Interviewer: The target is an IPT/TIG domain-containing protein from Streptomyces.

Target sequence: MTFTLTGTNLAQATAVLVGATPAGFTVVSDSHIVVDAPPGTAGPLDVTVTTPGGISSPKTYNRVAAPGI

Starting nanobody, numbered sequentially: QVQLVESGGGSVQAGGSLRLSCAASGSTSSINVMGWFRQAPGKEREGVAALLPRYGRAYYANSVKGRFTVSLDNAKNTVYLQMNSLKPEDTALYYCAASLRIRGRNQRGSSETYWGQGTQVTVSA

Structure prediction before any mutation:
Amino acid sequence: MTFTLTGTNLAQATAVLVGATPAGFTVVSDSHIVVDAPPGTAGPLDVTVTTPGGISSPKTYNRVAAPGI
Amino acid sequence: QVQLVESGGGSVQAGGSLRLSCAASGSTSSINVMGWFRQAPGKEREGVAALLPRYGRAYYANSVKGRFTVSLDNAKNTVYLQMNSLKPEDTALYYCAASLRIRGRNQRGSSETYWGQGTQVTVSA
Repeated sequence: MTFTLTGTNLAQATAVLVGATPAGFTVVSDSHIVVDAPPGTAGPLDVTVTTPGGISSPKTYNRVAAPGI
Repeated sequence: QVQLVESGGGSVQAGGSLRLSCAASGSTSSINVMGWFRQAPGKEREGVAALLPRYGRAYYANSVKGRFTVSLDNAKNTVYLQMNSLKPEDTALYYCAASLRIRGRNQRGSSETYWGQGTQVTVSA
């Protein structure tokens, strides 16, 4: 699952967590990070970003269910 | 470049305890997150616990909160997962992972994740 976080002071991000799961990420700019979260159960997940300046407040993100065929 | 070696897996009866170890070597000073994942047969791999070494901050999946504890020995670059009150549903292959931030010429900064080989945990009823 890939999504974009928007915020401030993201240029120096060192970690992104989706719940208790470390996620892959790419820093696009000081305001945008692309997150690659592993697949999982649909529903709300708290996302945090860590920089040398600290750990962000959690922001809730809703994981949608995987498409069925 | 980081190498991770897990140990401490095995078989235990329900209610028992095991401690997993993950020793990191190589460029370990750049590690920003260390974590434990598990995968049971026929299921997706799931995150179990994560530790931010710089802050000493740990996060746990709801299914293991109060039973599992992640910790770090900085001197040995080794993360531990203490698993108490084990249940048959905890049976899985457990992986250690470590993540760093890298910056290549064509990247402004992205994560790179290294994985261990996995260690089997089997919990009998």

Designer: All structures and binding changes here are a computational model's predictions, not experimental observations.

Interviewer: Take S110R with S111T, in CDR3. Ser110 rests on the target's Thr26, and Ser111 hydrogen-bonds to the backbone of target Phe25. What happens?

Designer: Predicted binding is unchanged, so the starting design remains the running best. Arg110 finds no steady partner, and Thr111 touches target Phe25 without the hydrogen bonds. The binder's Gly109 also loses its backbone bond to target Val27. The contacts don't explain why these losses are tolerated.

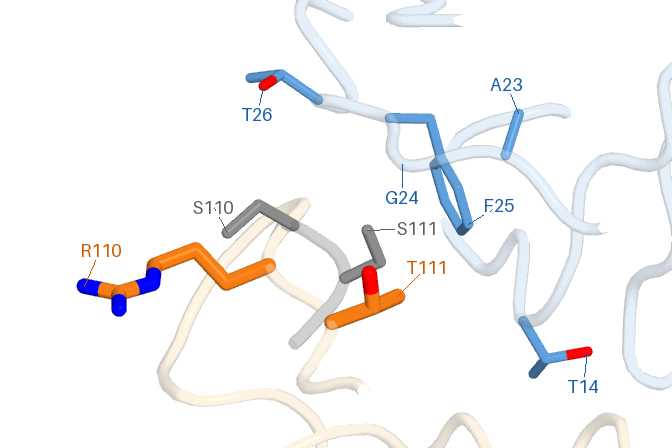
S111T and S110R near target Phe25 and Thr26, with old side chains gray, new ones orange and target residues blue. The close-ups each come from a single predicted structure, whose polar contacts are dashed; some don't hold up in repeat predictions, and the text doesn't count them.

Interviewer: What about Y55L with R108Y? Tyr55, in CDR2, lies against the target's Thr50, Gly54 and Ile55 and bonds to its Thr51 backbone. Arg108, in CDR3, grazes target Val27.

Designer: The variant ranks about level and is set aside. Leu55 keeps only target Ile55, while Tyr108 spreads over the target's Ala11, Val27, Val28 and Ser29. A loss in one loop may offset a gain in the other.

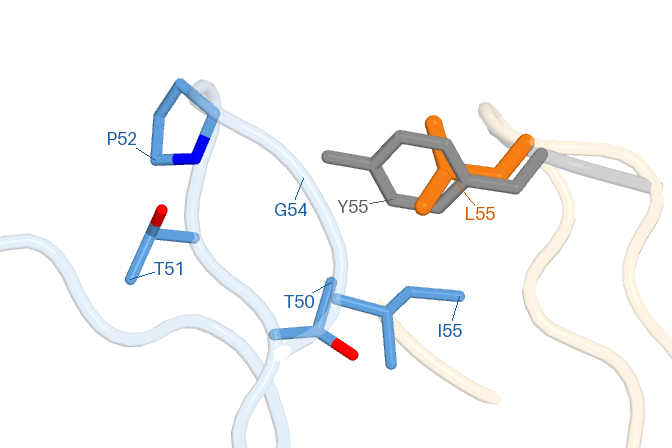
Y55L beside target Thr50, Thr51, Gly54 and Ile55.

Interviewer: And L52N with R101L? Leu52, in CDR2, contacts the target's Leu17 and Ile55. Arg101, in CDR3, hydrogen-bonds to the target backbone from Ala11 to Ala13.

Designer: That ranks lower, with no reliable binding pose. Asparagine is a polar partner for a hydrophobic patch, and leucine's side chain cannot donate hydrogen bonds, so either could be responsible.

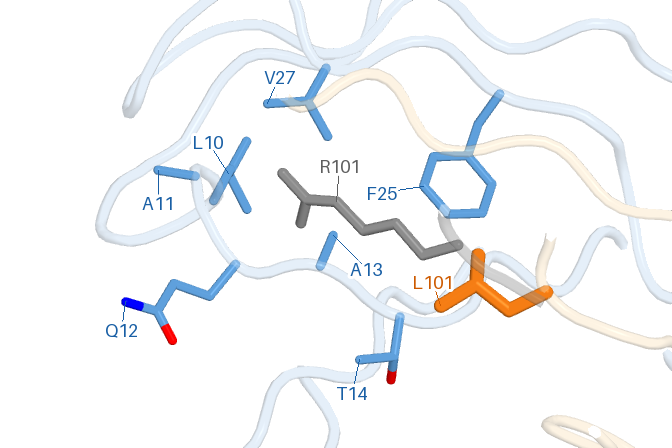
R101L beside target Ala11, Gln12 and Ala13.

Interviewer: How does G109Y fare? Gly109 pairs backbone to backbone with the target's Val27.

Designer: Predicted binding is improved, making this the running best. Tyr109 keeps the backbone bond and adds packing against that valine, which plausibly explains the gain. The binder's Arg101 also trades its bonds to the target's Ala11 and Ala13 backbone for one to the Gln12 side chain.

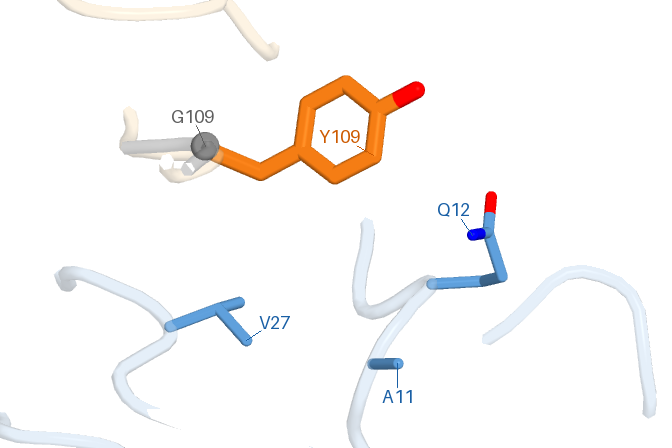
G109Y with target Ala11, Gln12 and Val27.

Interviewer: In CDR1, Asn32 touches the target's Thr14 and bonds to its backbone, while Val33 sits on target Ala15 and Pro22. What do N32Y and V33I do?

Designer: They are expected to hurt badly, and the model cannot place the binder with confidence. Both add bulk, so crowding is possible, and tyrosine gives up the amide that suits a backbone partner.

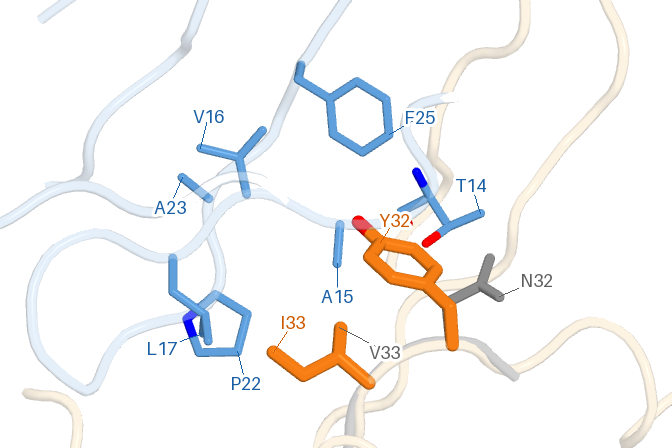
N32Y and V33I laid onto the earlier design's pose, near target Thr14, Ala15 and Pro22.

Interviewer: Y109F removes the hydroxyl from the binder's ring beside target Val27. Does that matter?

Designer: Predicted binding holds steady, and Tyr109 stays. Phe109 preserves the packing and backbone bond with target Val27 and also touches target Gln12. The ring, rather than the hydroxyl, seems to be the useful part.

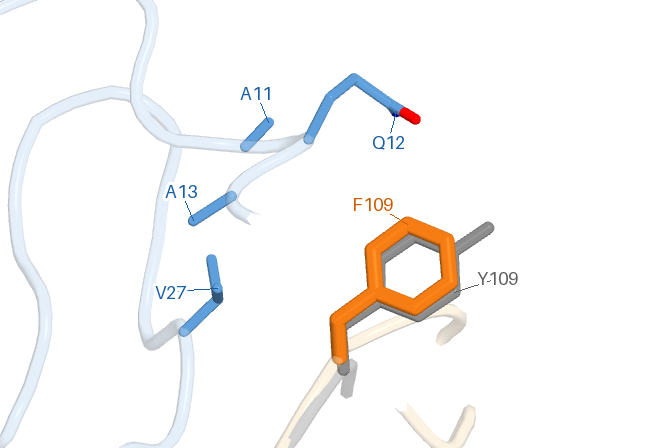
Y109F beside target Gln12 and Val27.

Interviewer: Consider Y55S with S110A. Tyr55 covers the target's Thr50, Gly54 and Ile55, with hydrogen bonds to the backbone there, and Ser110 touches target Thr26.

Designer: The pair is computed to be strongly unfavorable, leaving no dependable pose. Serine may offer too little nonpolar surface to the target's Ile55, though the alanine could contribute too.

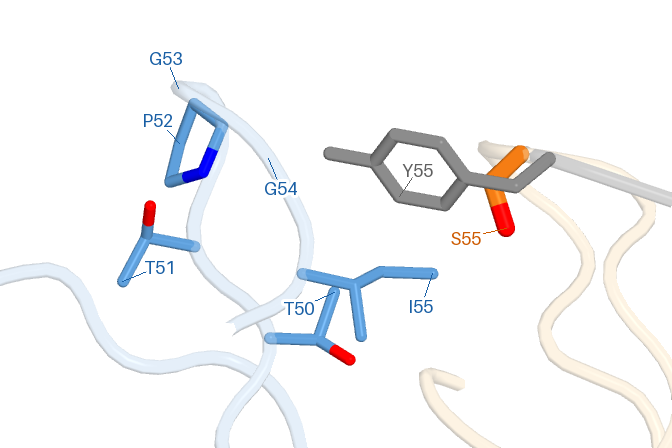
Y55S near target Thr50, Gly54 and Ile55.

Interviewer: What of A58T with S111T? Ala58, in CDR2, has no lasting target contact, and Ser111 hydrogen-bonds to target Phe25.

Designer: This ranks far lower, and its placement is uncertain. Thr111 was tolerated earlier alongside Arg110, which casts suspicion on Thr58, perhaps through loop shape. But the background has changed too, so the cause stays open.

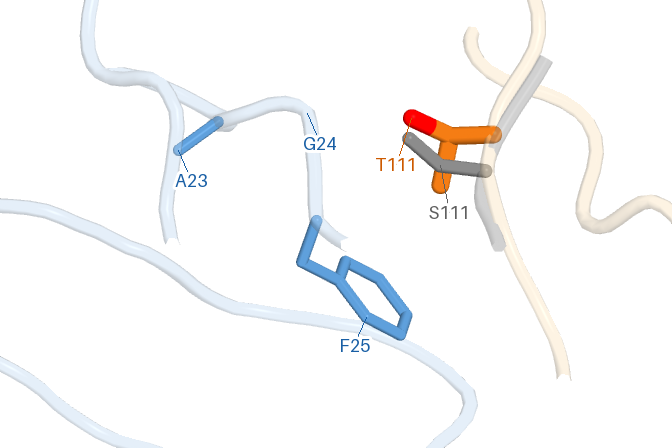
S111T beside target Ala23, Gly24 and Phe25.

Interviewer: Suppose Ser111, on target Phe25, changes together with Arg101, which now bonds to target Gln12 and touches Thr14 there. The mutations are R101Y and S111G.

Designer: Predicted binding is sharply reduced, and no convincing complex emerges. Tyrosine lacks arginine's flexible reach and multiple donors, while glycine removes a hydroxyl and loosens the backbone. Their effects can't be separated.

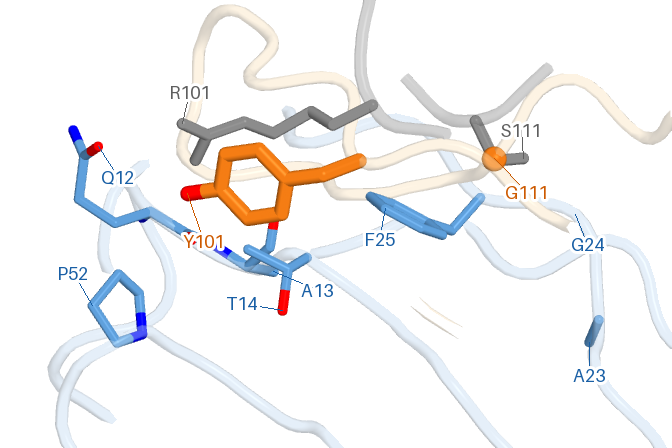
R101Y and S111G laid onto the earlier design's pose, near target Gln12, Thr14 and Phe25.

Interviewer: And R54I with R108I? Arg54, in CDR2, only brushes the target's Pro52, while Arg108 lies along target Thr26 and Val28.

Designer: The variant ranks much lower, without a trustworthy pose. Those modest contacts don't account for it. Losing positive charge or putting branched side chains into the loops might.

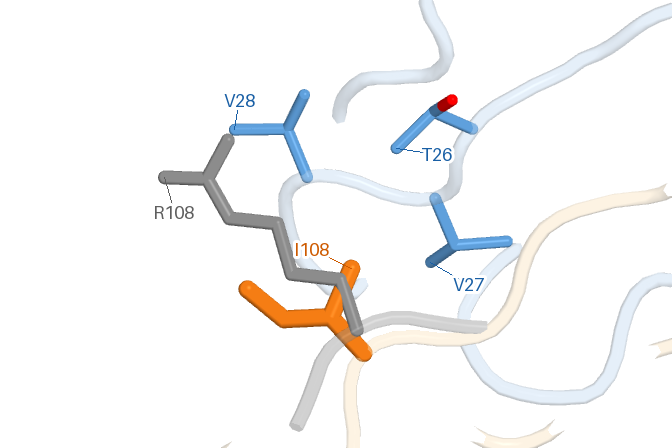
R108I near target Thr26, Val27 and Val28.

Interviewer: How about N32R with Y59T? Asn32 bonds to the target's Thr14 backbone, and Tyr59, in CDR2, covers target Leu17 and Ala20.

Designer: They are expected to hurt. Arg32 still touches target Thr14 but loses the hydrogen bond, and Thr59 only skims the surface the ring covered. Both losses probably count.

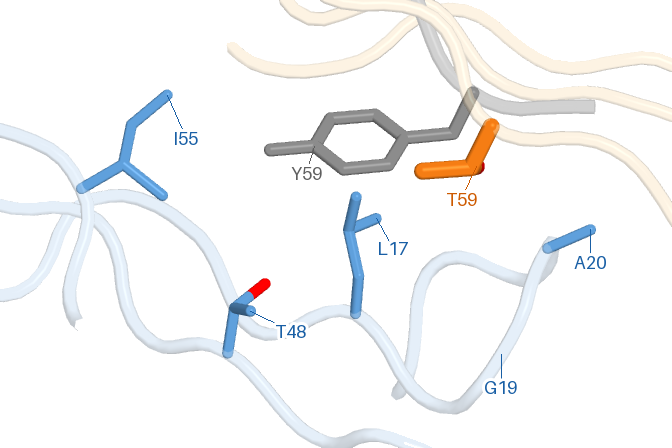
Y59T beside target Leu17, Gly19 and Ala20.

Interviewer: Y55P with S110Q again changes the tyrosine spanning target Thr50, Gly54 and Ile55, and the serine on target Thr26. How does it rank?

Designer: Higher, and both mutations join the running best. Pro55 touches only target Ile55, and Gln110 stays on target Thr26. The contacts show no obvious gain. Proline may stiffen CDR2 while keeping a nonpolar contact, but neither mutation can be credited alone. The tyrosine's hydrogen bonds appear dispensable.

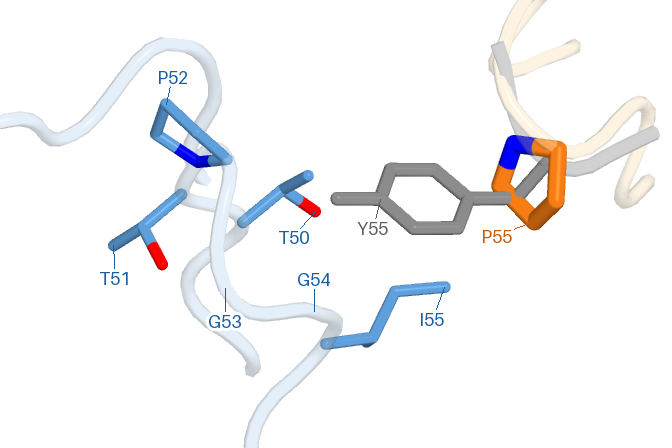
Y55P near target Thr50, Gly54 and Ile55.

Interviewer: What happens with N32Y and G35S? Asn32 has its bond to target Thr14, and Gly35, also in CDR1, is just within reach of target Pro22.

Designer: They are computed to be very unfavorable, and the pose becomes unreliable. Tyr32 also appeared in an earlier variant that ranked far lower, making it the likelier cause, though it is never isolated.

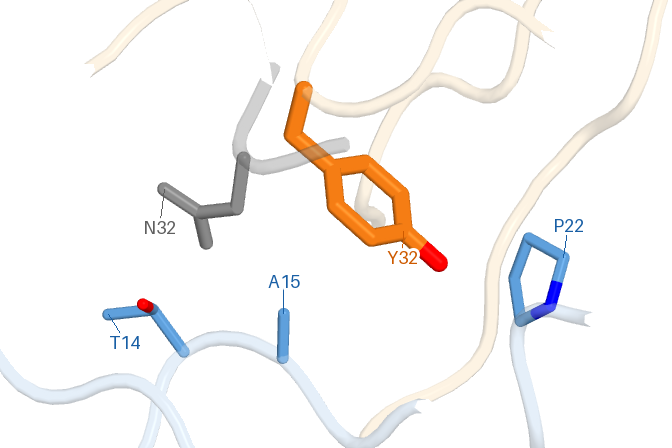
N32Y beside target Thr14, Ala15 and Pro22.

Interviewer: Gln107, in CDR3, makes no persistent contact with the target. What does Q107G do?

Designer: Predicted binding is essentially the same, and the mutation isn't kept. Gly107 doesn't engage the target either, so this side chain seems to contribute little.

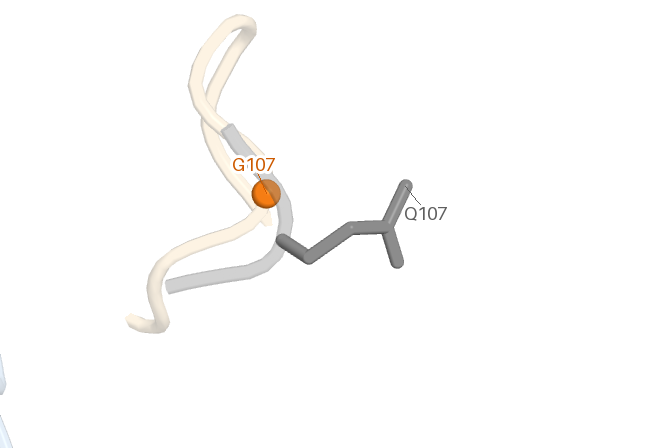
Q107G, with no target residue close enough to be drawn.

Interviewer: Ser99 is another CDR3 residue without a steady partner. What about S99F?

Designer: It ranks about even, so serine stays. Phe99 reaches the target's Pro22, but the binder's Leu52 loses target Leu17. The new contact may simply be offset.

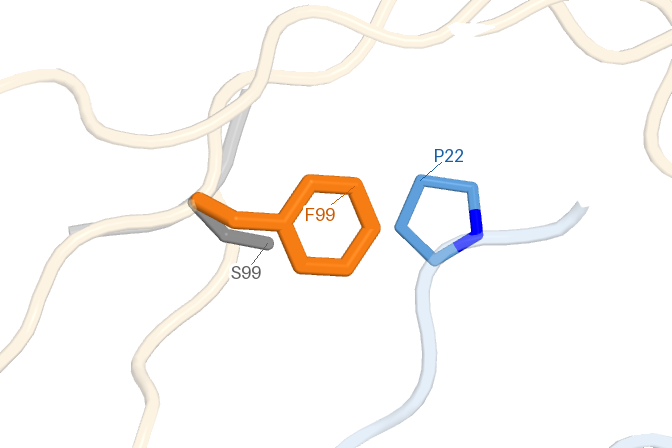
S99F beside target Pro22.

Interviewer: Arg108 now runs along the target's Thr26, Val27 and Val28. How does R108K compare?

Designer: It is expected to make little difference and isn't carried forward. Lys108 touches only target Thr26, and the binder's Asn32 loses its bond to target Thr14. A long, positive side chain seems adequate here, even with less packing.

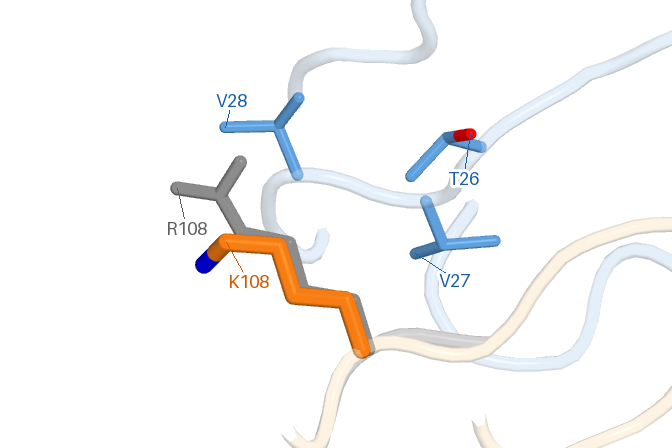
R108K near target Thr26, Val27 and Val28.

Interviewer: And R57D? Arg57, in CDR2, makes only glancing contact with the target's Ile55.

Designer: Predicted binding is greatly reduced. Asp57 does sit against target Ile55, so lost contact isn't the explanation. A carboxylate beside a hydrophobic residue may be costly to strip of water, or the charge reversal may disturb the loop.

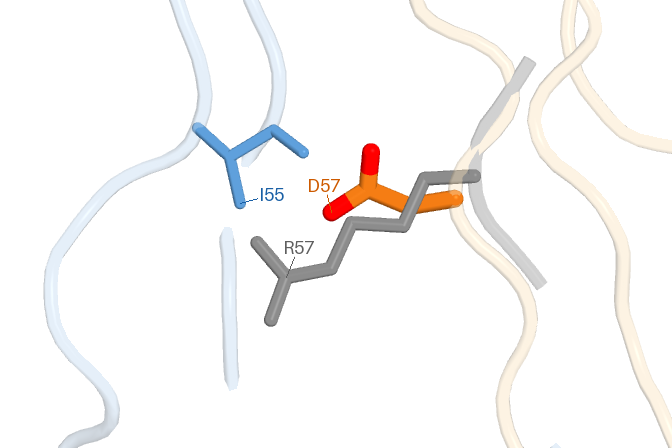
R57D beside target Ile55.

Interviewer: Take P55S with R101N. Pro55 rests on target Ile55, while Arg101 bonds to the target's Gln12 backbone and touches its Thr14.

Designer: The variant ranks far lower, with no well-defined pose. Asparagine may be too short to replace arginine, and serine gives up proline's rigid, nonpolar ring. Both fit earlier patterns, so blame can't be assigned.

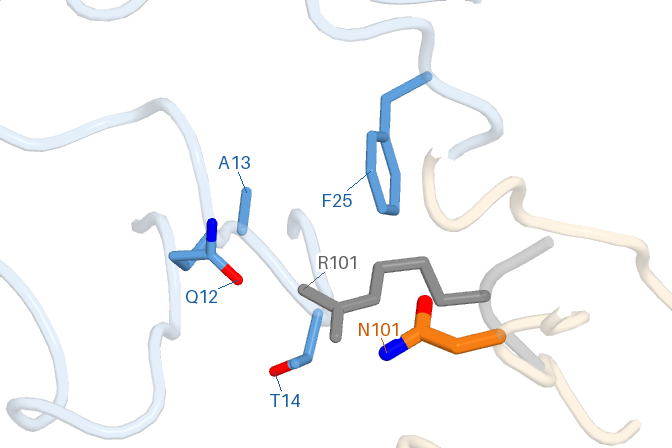
R101N laid onto the earlier design's pose, near target Gln12, Ala13 and Thr14.

Interviewer: What about G35S with P53V? Gly35 grazes the target's Pro22, and Pro53, in CDR2, has no stable target contact.

Designer: They are expected to help, and this becomes the running best. Ser35 nestles against target Pro22, and the binder's Ala50 shifts from that proline to target Leu17. Val53 makes no steady contact. Serine may fill a small gap, or valine may let CDR2 settle differently.

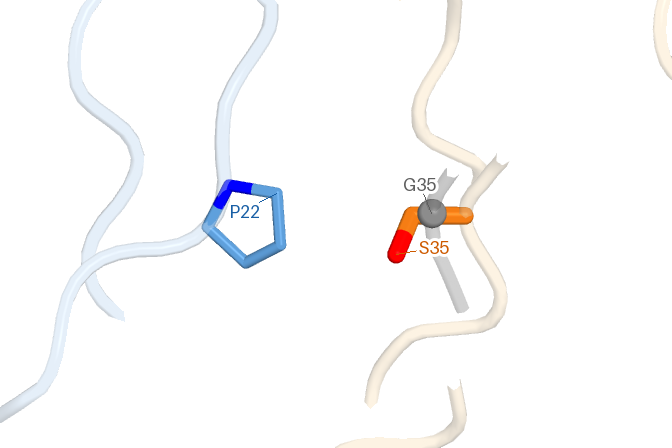
G35S beside target Pro22.

Interviewer: Which design is best overall?

Designer: That one, carrying G35S, P53V, Y55P, G109Y and S110Q. It ranks far higher than the start, and its predicted interface is confident.

Final sequence: QVQLVESGGGSVQAGGSLRLSCAASGSTSSINVMSWFRQAPGKEREGVAALLVRPGRAYYANSVKGRFTVSLDNAKNTVYLQMNSLKPEDTALYYCAASLRIRGRNQRYQSETYWGQGTQVTVSA

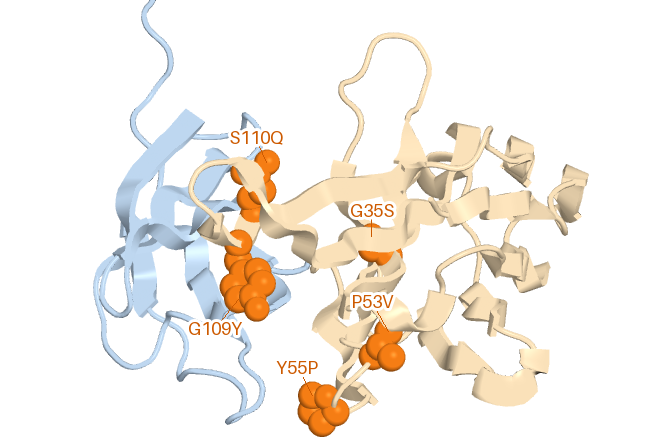
The final complex, target pale blue and binder pale orange, with side chains that differ from the start as orange spheres.

Interviewer: So what does this target want from a binder?

Designer: The predictions favor backbone pairing along the target's strand at Phe25 and Val27, supplied by the binder's Ser111 and residue 109. An aromatic ring at 109 is the clearest isolated gain, with tyrosine and phenylalanine about equal. Beside it, long side chains such as Arg108 and Gln110 lie over target Thr26.

They also favor hydrogen-bond donors facing the target backbone from Gln12 to Thr14, namely the binder's Arg101 and Asn32. Every variant replacing either ranks lower, though always with a second mutation.

The target's Leu17, Ala20 and Ile55 suit nonpolar cover from the binder's Ala50, Leu52, Pro55 and Tyr59. Target Pro22 is cradled by the binder's Val33, Phe37 and small Ser35.

The clearest thing to avoid is aspartate at binder position 57. Tyrosine at 32, serine at 55 and isoleucines at 54 and 108 are suspect on paired evidence only. Extra contact alone, as with Phe99, need not improve predicted binding.